Edits to a minibinder against a MoaE-like protein

The target is a MoaE-like protein from Autographiviridae.

Target sequence: MDIAQINFPINDNDGVKLKAPLLIQKELCSQFGGCTAYDGAGSWINDNGKLYAEPVKIIQTAFKNNAKNRLFLKNLVKKYGKLSRQEAVYLSINNKADIINIK

Starting binder sequence: SKRKKLRRIRLSRPKKKNGKEVMLTYIVEIYENEDGTYSLDSFSSDGEDSYDYPETFETLEEVKADIKNSIEDDFPDYIDEIN

The predicted pose of the binder on its target:
Amino acid sequence: MDIAQINFPINDNDGVKLKAPLLIQKELCSQFGGCTAYDGAGSWINDNGKLYAEPVKIIQTAFKNNAKNRLFLKNLVKKYGKLSRQEAVYLSINNKADIINIK
Amino acid sequence: SKRKKLRRIRLSRPKKKNGKEVMLTYIVEIYENEDGTYSLDSFSSDGEDSYDYPETFETLEEVKADIKNSIEDDFPDYIDEIN
């Protein structure tokens, strides 16, 4: 069993709470038998050198690390990224981070 | 690279996903590294998304186990070809 992690914003750009962090947890519980989530902050510096920070839900799950389950995780991230109008969503598998672009 | 390519496997088949037919693809390349470890470069796709997943293993048996775990549900007829 390996660890996957999704970092997902808690609020939309208008400050309204997103439903996706809870729905992601429910899908991970259904698919992999459980997950652990806790609050964190994502920070970055934009092209003008300005620091931005936003609250995120850090969602971890233990999973069988195979091709099918890796595709499931990427599809899950893209589904809720699109529903939540995100430009990108963080996914890592065994601490190998990937920024998933949402189109 | 000074690694030695041992094998390449490509598997594809149609599958229904959410009422649509998609093409499921699984491609791996297996290498023996100079230090005696093995590299497995995996590519998988469900027609909508794809995932590149390189990994290094200590033994060839671990490589074979990873491949079998990735194909057992969707390509069961090919399990015996991994030995």

All structures and binding outcomes here are predictions drawn from modelled interfaces, not measurements.

Mutant 1 changes the binder's tyrosine 51 to phenylalanine, serine 70 to aspartate and glutamate 72 to valine. In the starting design, Tyr51 rests against the target's Arg70, Lys74 and Ile93, Ser70 hydrogen-bonds to the backbone of target Ala67, and Glu72 forms a salt bridge with target Lys64. Predicted affinity falls sharply, and no reliable binding mode emerges. Valine cannot keep the salt bridge, but the edits are not separated here.

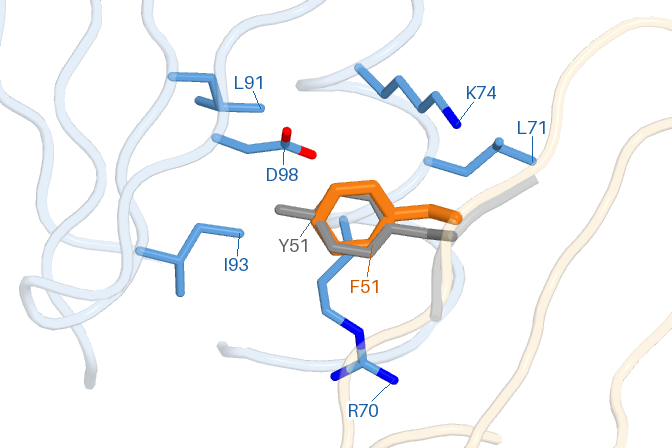
Binder tyrosine 51 to phenylalanine near target Arg70, Lys74 and Ile93, with the old side chain gray, the new one orange and target residues blue. Here and below, any dashes link polar atoms that lie close in one sampled model; only those that persist from model to model count as bonds in the text.

Mutant 2 changes aspartate 46 to valine and serine 70 to glutamate. Asp46, in a binder loop, touches target Leu71 and hydrogen-bonds to Asn75, while Ser70 lies against target Ala67. The pair is predicted to destabilize the complex severely, leaving its arrangement uncertain. Valine's side chain cannot hydrogen-bond, and glutamate may be too long for its site.

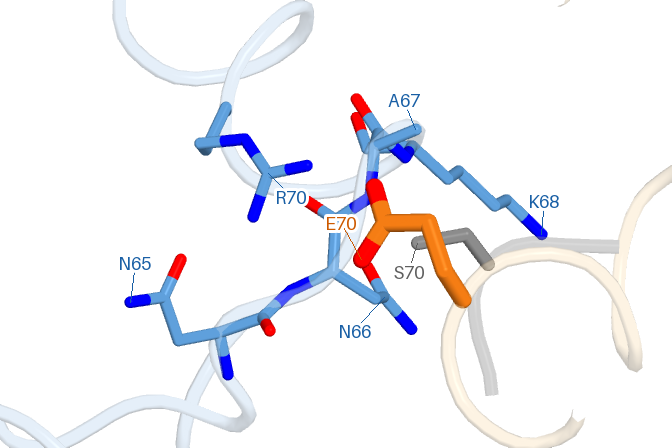
Binder serine 70 to glutamate, overlaid on the earlier pose near target Ala67 and Arg70.

Mutant 3 changes tyrosine 51 to phenylalanine, glutamate 55 to glutamine and serine 70 to aspartate. Tyr51 and Ser70 start with the contacts described above, and Glu55 pairs with target Lys96. Predicted affinity rises greatly, and this becomes the current lead. Phe51 adds contact with target Leu71, Asp70 keeps the backbone hydrogen bond and gains a salt bridge to target Arg70, and Gln55 makes no lasting contact. Mutant 1 shares the edits at 51 and 70, so keeping Glu72, replacing Glu55, or both probably explains the difference.

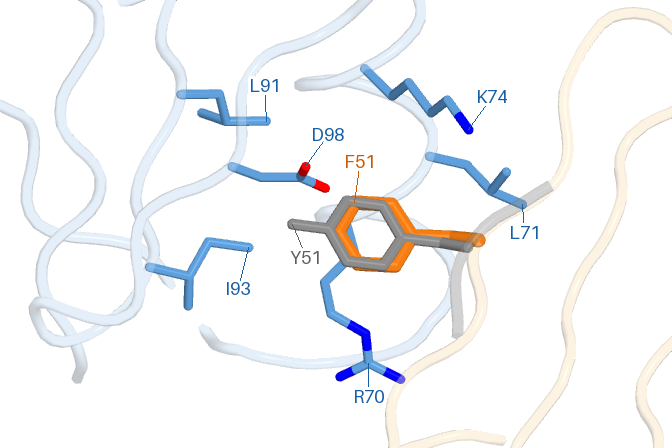
Binder tyrosine 51 to phenylalanine beside target Arg70, Leu71, Lys74 and Ile93.

Mutant 4 changes aspartate 70 to tyrosine and aspartate 74 to leucine, both in the binder's helix. Asp70 engages target Ala67 and Arg70, whereas Asp74 only grazes target Lys68. The modelled interface deteriorates badly, with no dependable placement of the binder. Trading acids for bulky neutral residues probably suits this basic surface poorly.

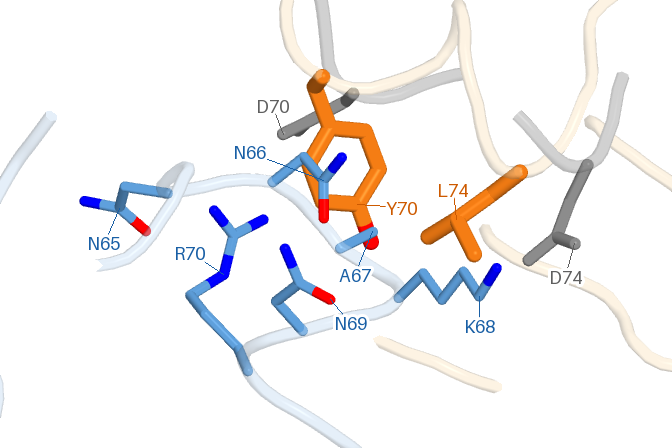
Binder aspartate 70 to tyrosine and aspartate 74 to leucine, overlaid on the earlier pose near target Ala67, Lys68 and Arg70.

Mutant 5 changes only aspartate 49 to tyrosine. This loop aspartate lies against the target's Lys74, Asn75 and Lys78, forming a salt bridge with Lys78. The edit is predicted to diminish binding greatly, and no clear pose results. The current lead may depend on that charge pair.

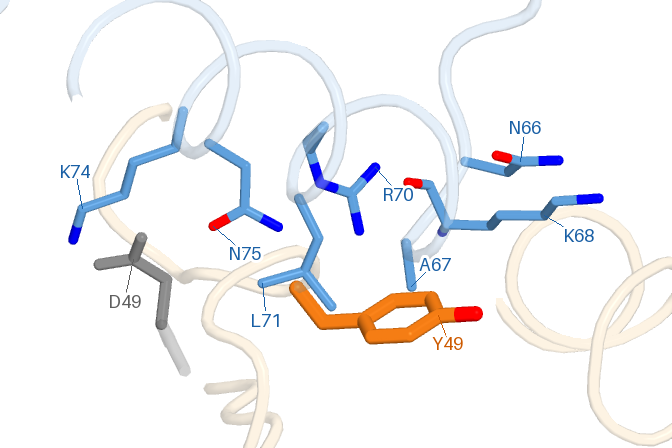
Binder aspartate 49 to tyrosine, overlaid on the earlier pose near target Leu71, Lys74 and Asn75.

Mutant 6 changes valine 28 to tyrosine, phenylalanine 51 to isoleucine and asparagine 69 to serine. Val28 has no regular target contact, Phe51 sits against target Arg70, Leu71, Lys74 and Ile93, and Asn69 hydrogen-bonds to the backbone of target Asn65. Predicted affinity is much lower. Ile51 has only a backbone hydrogen bond to target Lys74, while Tyr28 and Ser69 merely brush the target. Losing the ring's packing is a plausible cause.

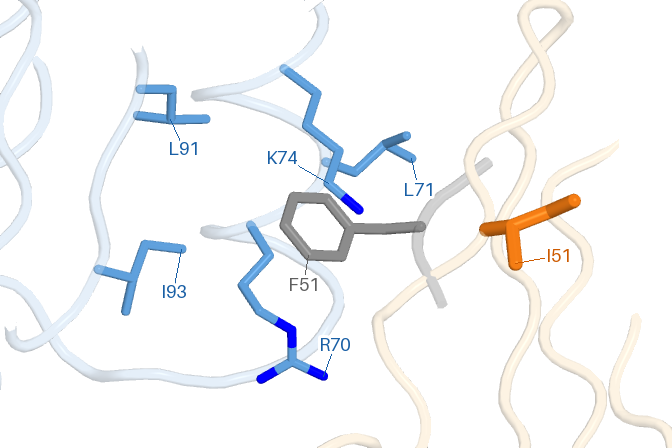
Binder phenylalanine 51 to isoleucine beside target Arg70, Leu71, Lys74 and Ile93.

Mutant 7 changes phenylalanine 51 to arginine and glutamate 72 to lysine. Phe51 occupies the patch around target Ile93, and Glu72 pairs with target Lys64. The edits are predicted to destabilize the complex heavily, and the binder finds no convincing position. Both put positive charge beside basic target residues, so repulsion is likely.

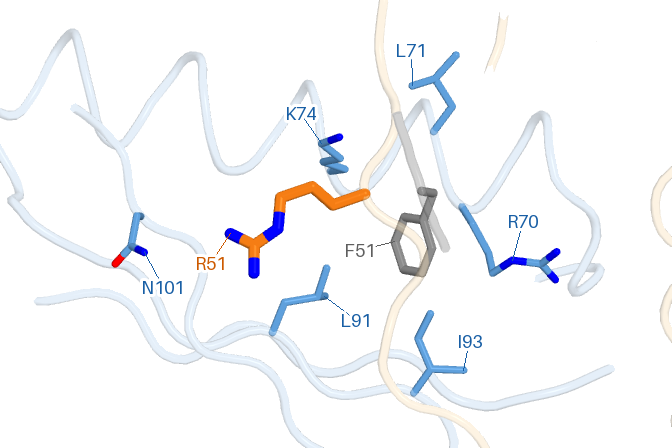
Binder phenylalanine 51 to arginine near target Arg70, Lys74 and Ile93.

Mutant 8 reverts aspartate 70 to serine. Asp70 contacts both Ala67 and Arg70 of the target. Predicted affinity falls steeply. Serine keeps the Ala67 contacts, but the salt bridge disappears, as do hydrogen bonds from binder Asn69 and Asp73 to target Asn65 and Asn66. In this background, the acid appears to help seat the binder's helix.

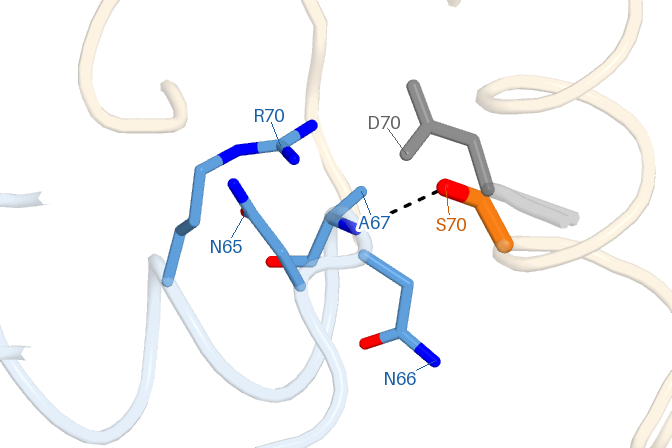
Binder aspartate 70 to serine beside target Asn66, Ala67 and Arg70.

Mutant 9 changes serine 44 to valine, on a binder strand where the serine touches target Leu71. The edit is predicted to boost binding and joins the current lead. Val44 reaches both Ala67 and Leu71, probably because its methyl groups match these nonpolar helix residues better than a hydroxyl does. Binder Asp73 also gains a salt bridge to target Lys68, while Asp49 exchanges its bridge to target Lys78 for a hydrogen bond to Asn75.

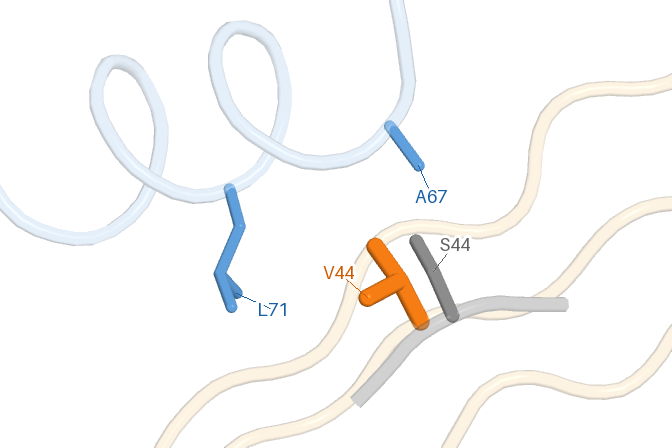
Binder serine 44 to valine beside target Ala67 and Leu71.

Mutant 10 changes aspartate 49 to proline and aspartate 70 to leucine. Asp49 lies against target Asn75 and Lys78, and Asp70 engages target Asn66, Ala67 and Arg70. The modelled interface deteriorates markedly, and the binder adopts a different pose. Pro49 makes a backbone hydrogen bond to target Lys78, and Leu70 simply rests on Ala67. Neither side chain can hydrogen-bond, which may explain the shift.

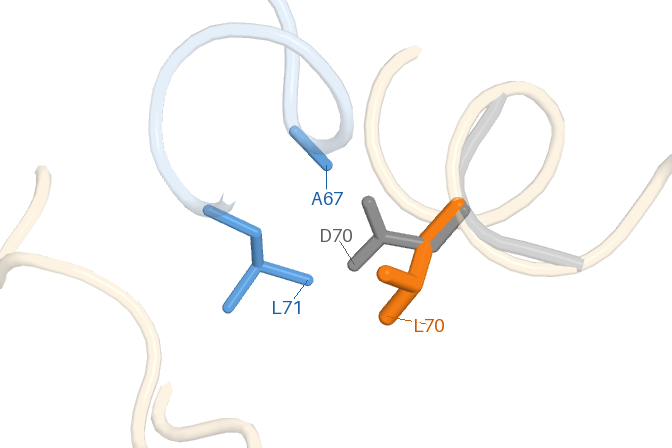
Binder aspartate 70 to leucine near target Ala67 and Leu71, with the old binder overlaid on the new pose.

Mutant 11 changes aspartate 49 to tyrosine and aspartate 70 to serine. Asp49 hydrogen-bonds to target Asn75, and Asp70 pairs with target Arg70. Together the edits are predicted to stabilize the complex, and both enter the current lead. Tyr49 lies along target Asn75 and Lys78 and hydrogen-bonds to Lys82, while Ser70 retains the Ala67 contacts. Binder Lys17 gains a hydrogen bond to target Asn75, and Phe51 reaches target Leu91.

Each edit alone greatly lowered predicted affinity before Val44 was present. With Val44, Asp49 has already lost its salt bridge and may be cheaper to replace, although the two edits could also depend on each other.

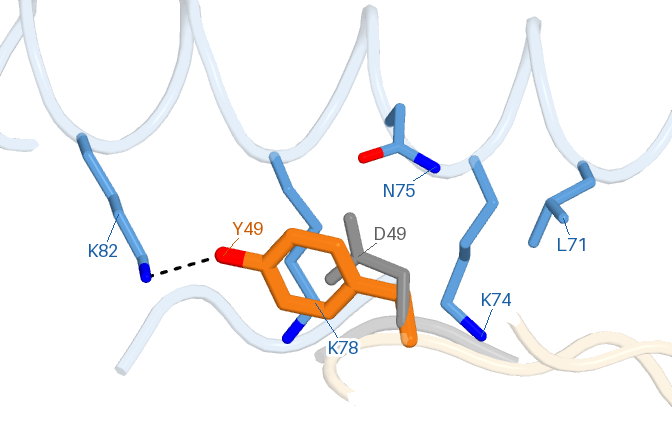
Binder aspartate 49 to tyrosine beside target Asn75, Lys78 and Lys82.

Mutant 12 changes lysine 17 to proline, serine 42 to tyrosine and aspartate 73 to lysine. Lys17 hydrogen-bonds to target Asn75, Ser42 skims target Arg70, and Asp73 pairs with target Lys68. Predicted affinity is far lower, with no trustworthy pose. Proline may distort the binder's strand, tyrosine may crowd the interface, and the new lysine probably repels Lys68.

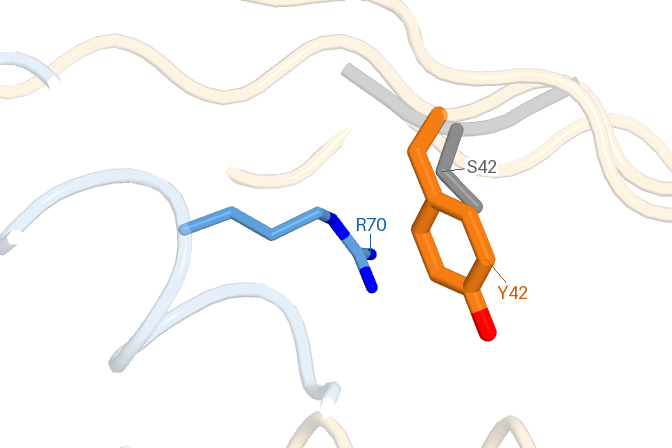
Binder serine 42 to tyrosine, overlaid on the earlier pose near target Arg70.

Mutant 13 changes lysine 17 to isoleucine, proline 54 to leucine and asparagine 69 to histidine. Lys17 bonds to target Asn75, Pro54 lightly touches target Lys96, and Asn69 rests on target Lys64 with a backbone hydrogen bond to Asn66. The combination is predicted to diminish binding severely and yields no settled arrangement. Isoleucine cannot replace lysine's hydrogen bond, but the cause is unresolved.

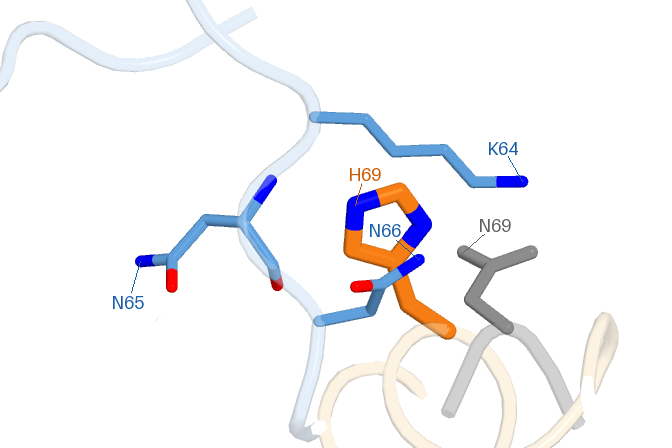
Binder asparagine 69 to histidine near target Lys64, Asn65 and Asn66.

Mutant 14 changes tyrosine 26 to proline and phenylalanine 51 to histidine. Tyr26 covers target Ala67, and Phe51 contacts target Arg70, Lys74, Leu91 and Ile93. Predicted affinity falls drastically, and the binder's position becomes uncertain. Proline probably disrupts its strand, and histidine may be too polar for the nonpolar patch.

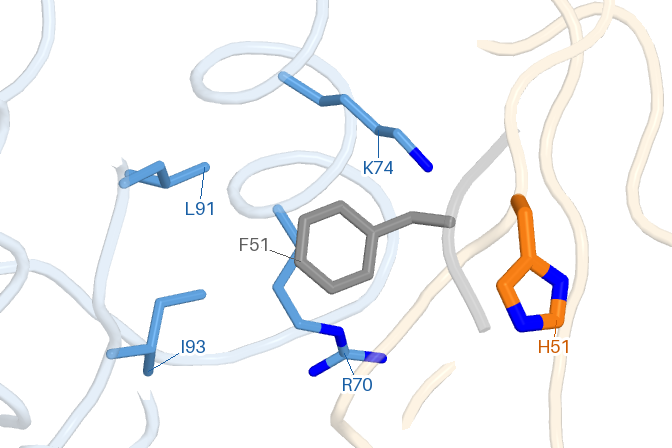
Binder phenylalanine 51 to histidine near target Lys74, Leu91 and Ile93.

Mutant 15 changes lysine 17 to threonine and aspartate 66 to histidine. Lys17 reaches target Asn75, while Asp66 has only a glancing contact with target Asn65. The modelled interface deteriorates greatly. Thr17 no longer holds the target, His66 just grazes target Arg70, and the hydrogen bonds of binder Asn69 and Ser70 rearrange. Threonine's shorter reach and the loss of an acid near Arg70 could both contribute.

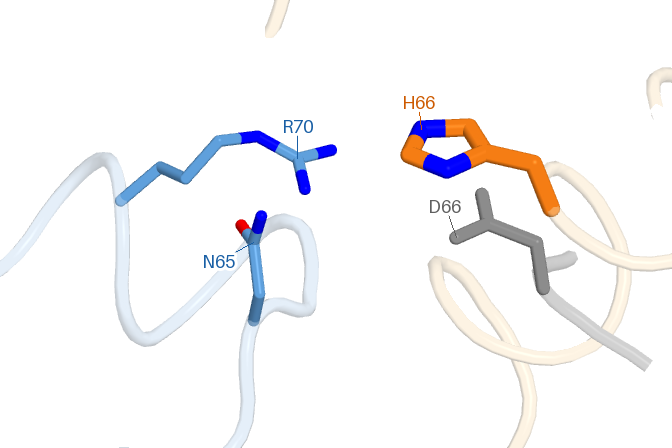
Binder aspartate 66 to histidine beside target Asn65 and Arg70.

Mutant 16 changes serine 45 to phenylalanine and phenylalanine 51 to tyrosine. Ser45 brushes target Leu71, and Phe51 reaches target Leu91 and Ile93. The edits are predicted to destabilize the complex substantially. Phe45 finds no steady partner, and Tyr51 touches target Arg70, Leu71 and Lys74 but loses Leu91 and Ile93. Hydrogen bonds from binder Lys17, Tyr49 and Tyr53 also vanish. The added hydroxyl may displace the ring, though Phe45 could share responsibility.

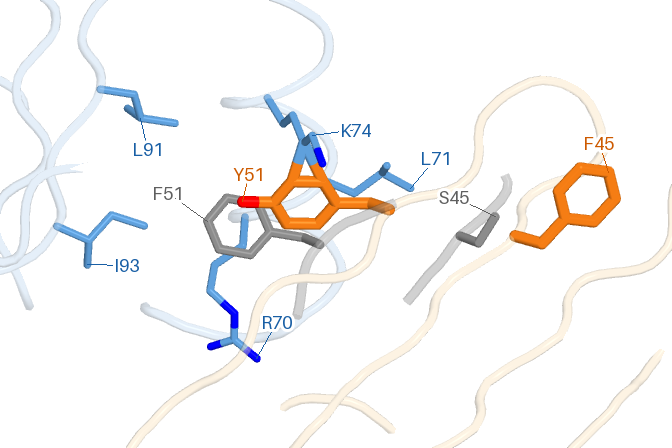
Binder phenylalanine 51 to tyrosine and serine 45 to phenylalanine near target Leu71, Leu91 and Ile93.

Mutant 11 is the best design overall, with a confidently modelled interface and far higher predicted affinity than the starting binder. It carries Val44, Tyr49, Phe51 and Gln55, with position 70 back at serine.

Final binder sequence: SKRKKLRRIRLSRPKKKNGKEVMLTYIVEIYENEDGTYSLDSFVSDGEYSFDYPQTFETLEEVKADIKNSIEDDFPDYIDEIN

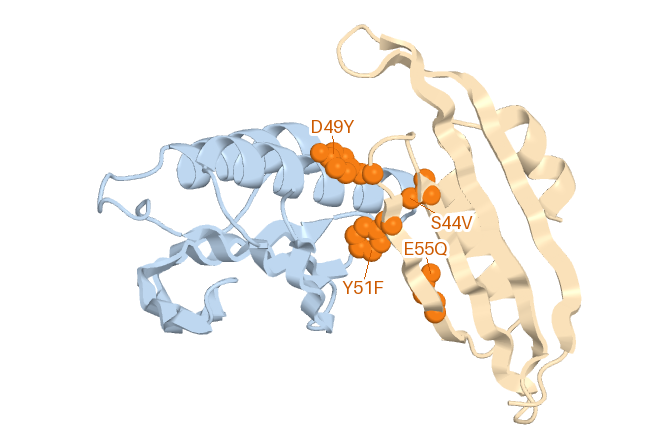
The final complex, with the target pale blue, the binder pale orange and side chains that differ from the start as orange spheres.

Against this target, the predictions favor a nonpolar center with a polar rim. Binder position 44 suits a small hydrophobic residue against target Ala67 and Leu71, and position 51 suits phenylalanine against target Arg70, Lys74, Leu91 and Ile93, although no edit at 51 was tested alone. Binder Tyr26 and Tyr53 add packing. Around this center, the favored design keeps acids at binder 72 and 73 facing target Lys64 and Lys68, and hydrogen bonds from binder Lys17 and Asp46 to target Asn75.

Position 70 favors a short polar side chain that can bond to the backbone of target Ala67. Aspartates at 49 and 70 are preferred before Val44 is present, whereas Tyr49 with Ser70 does better alongside it. The predictions, mostly from combined edits, argue against positive charge facing the target's lysines and arginine, prolines introduced into binder strands, bulky residues at 70, and polar or nonaromatic replacements for Phe51.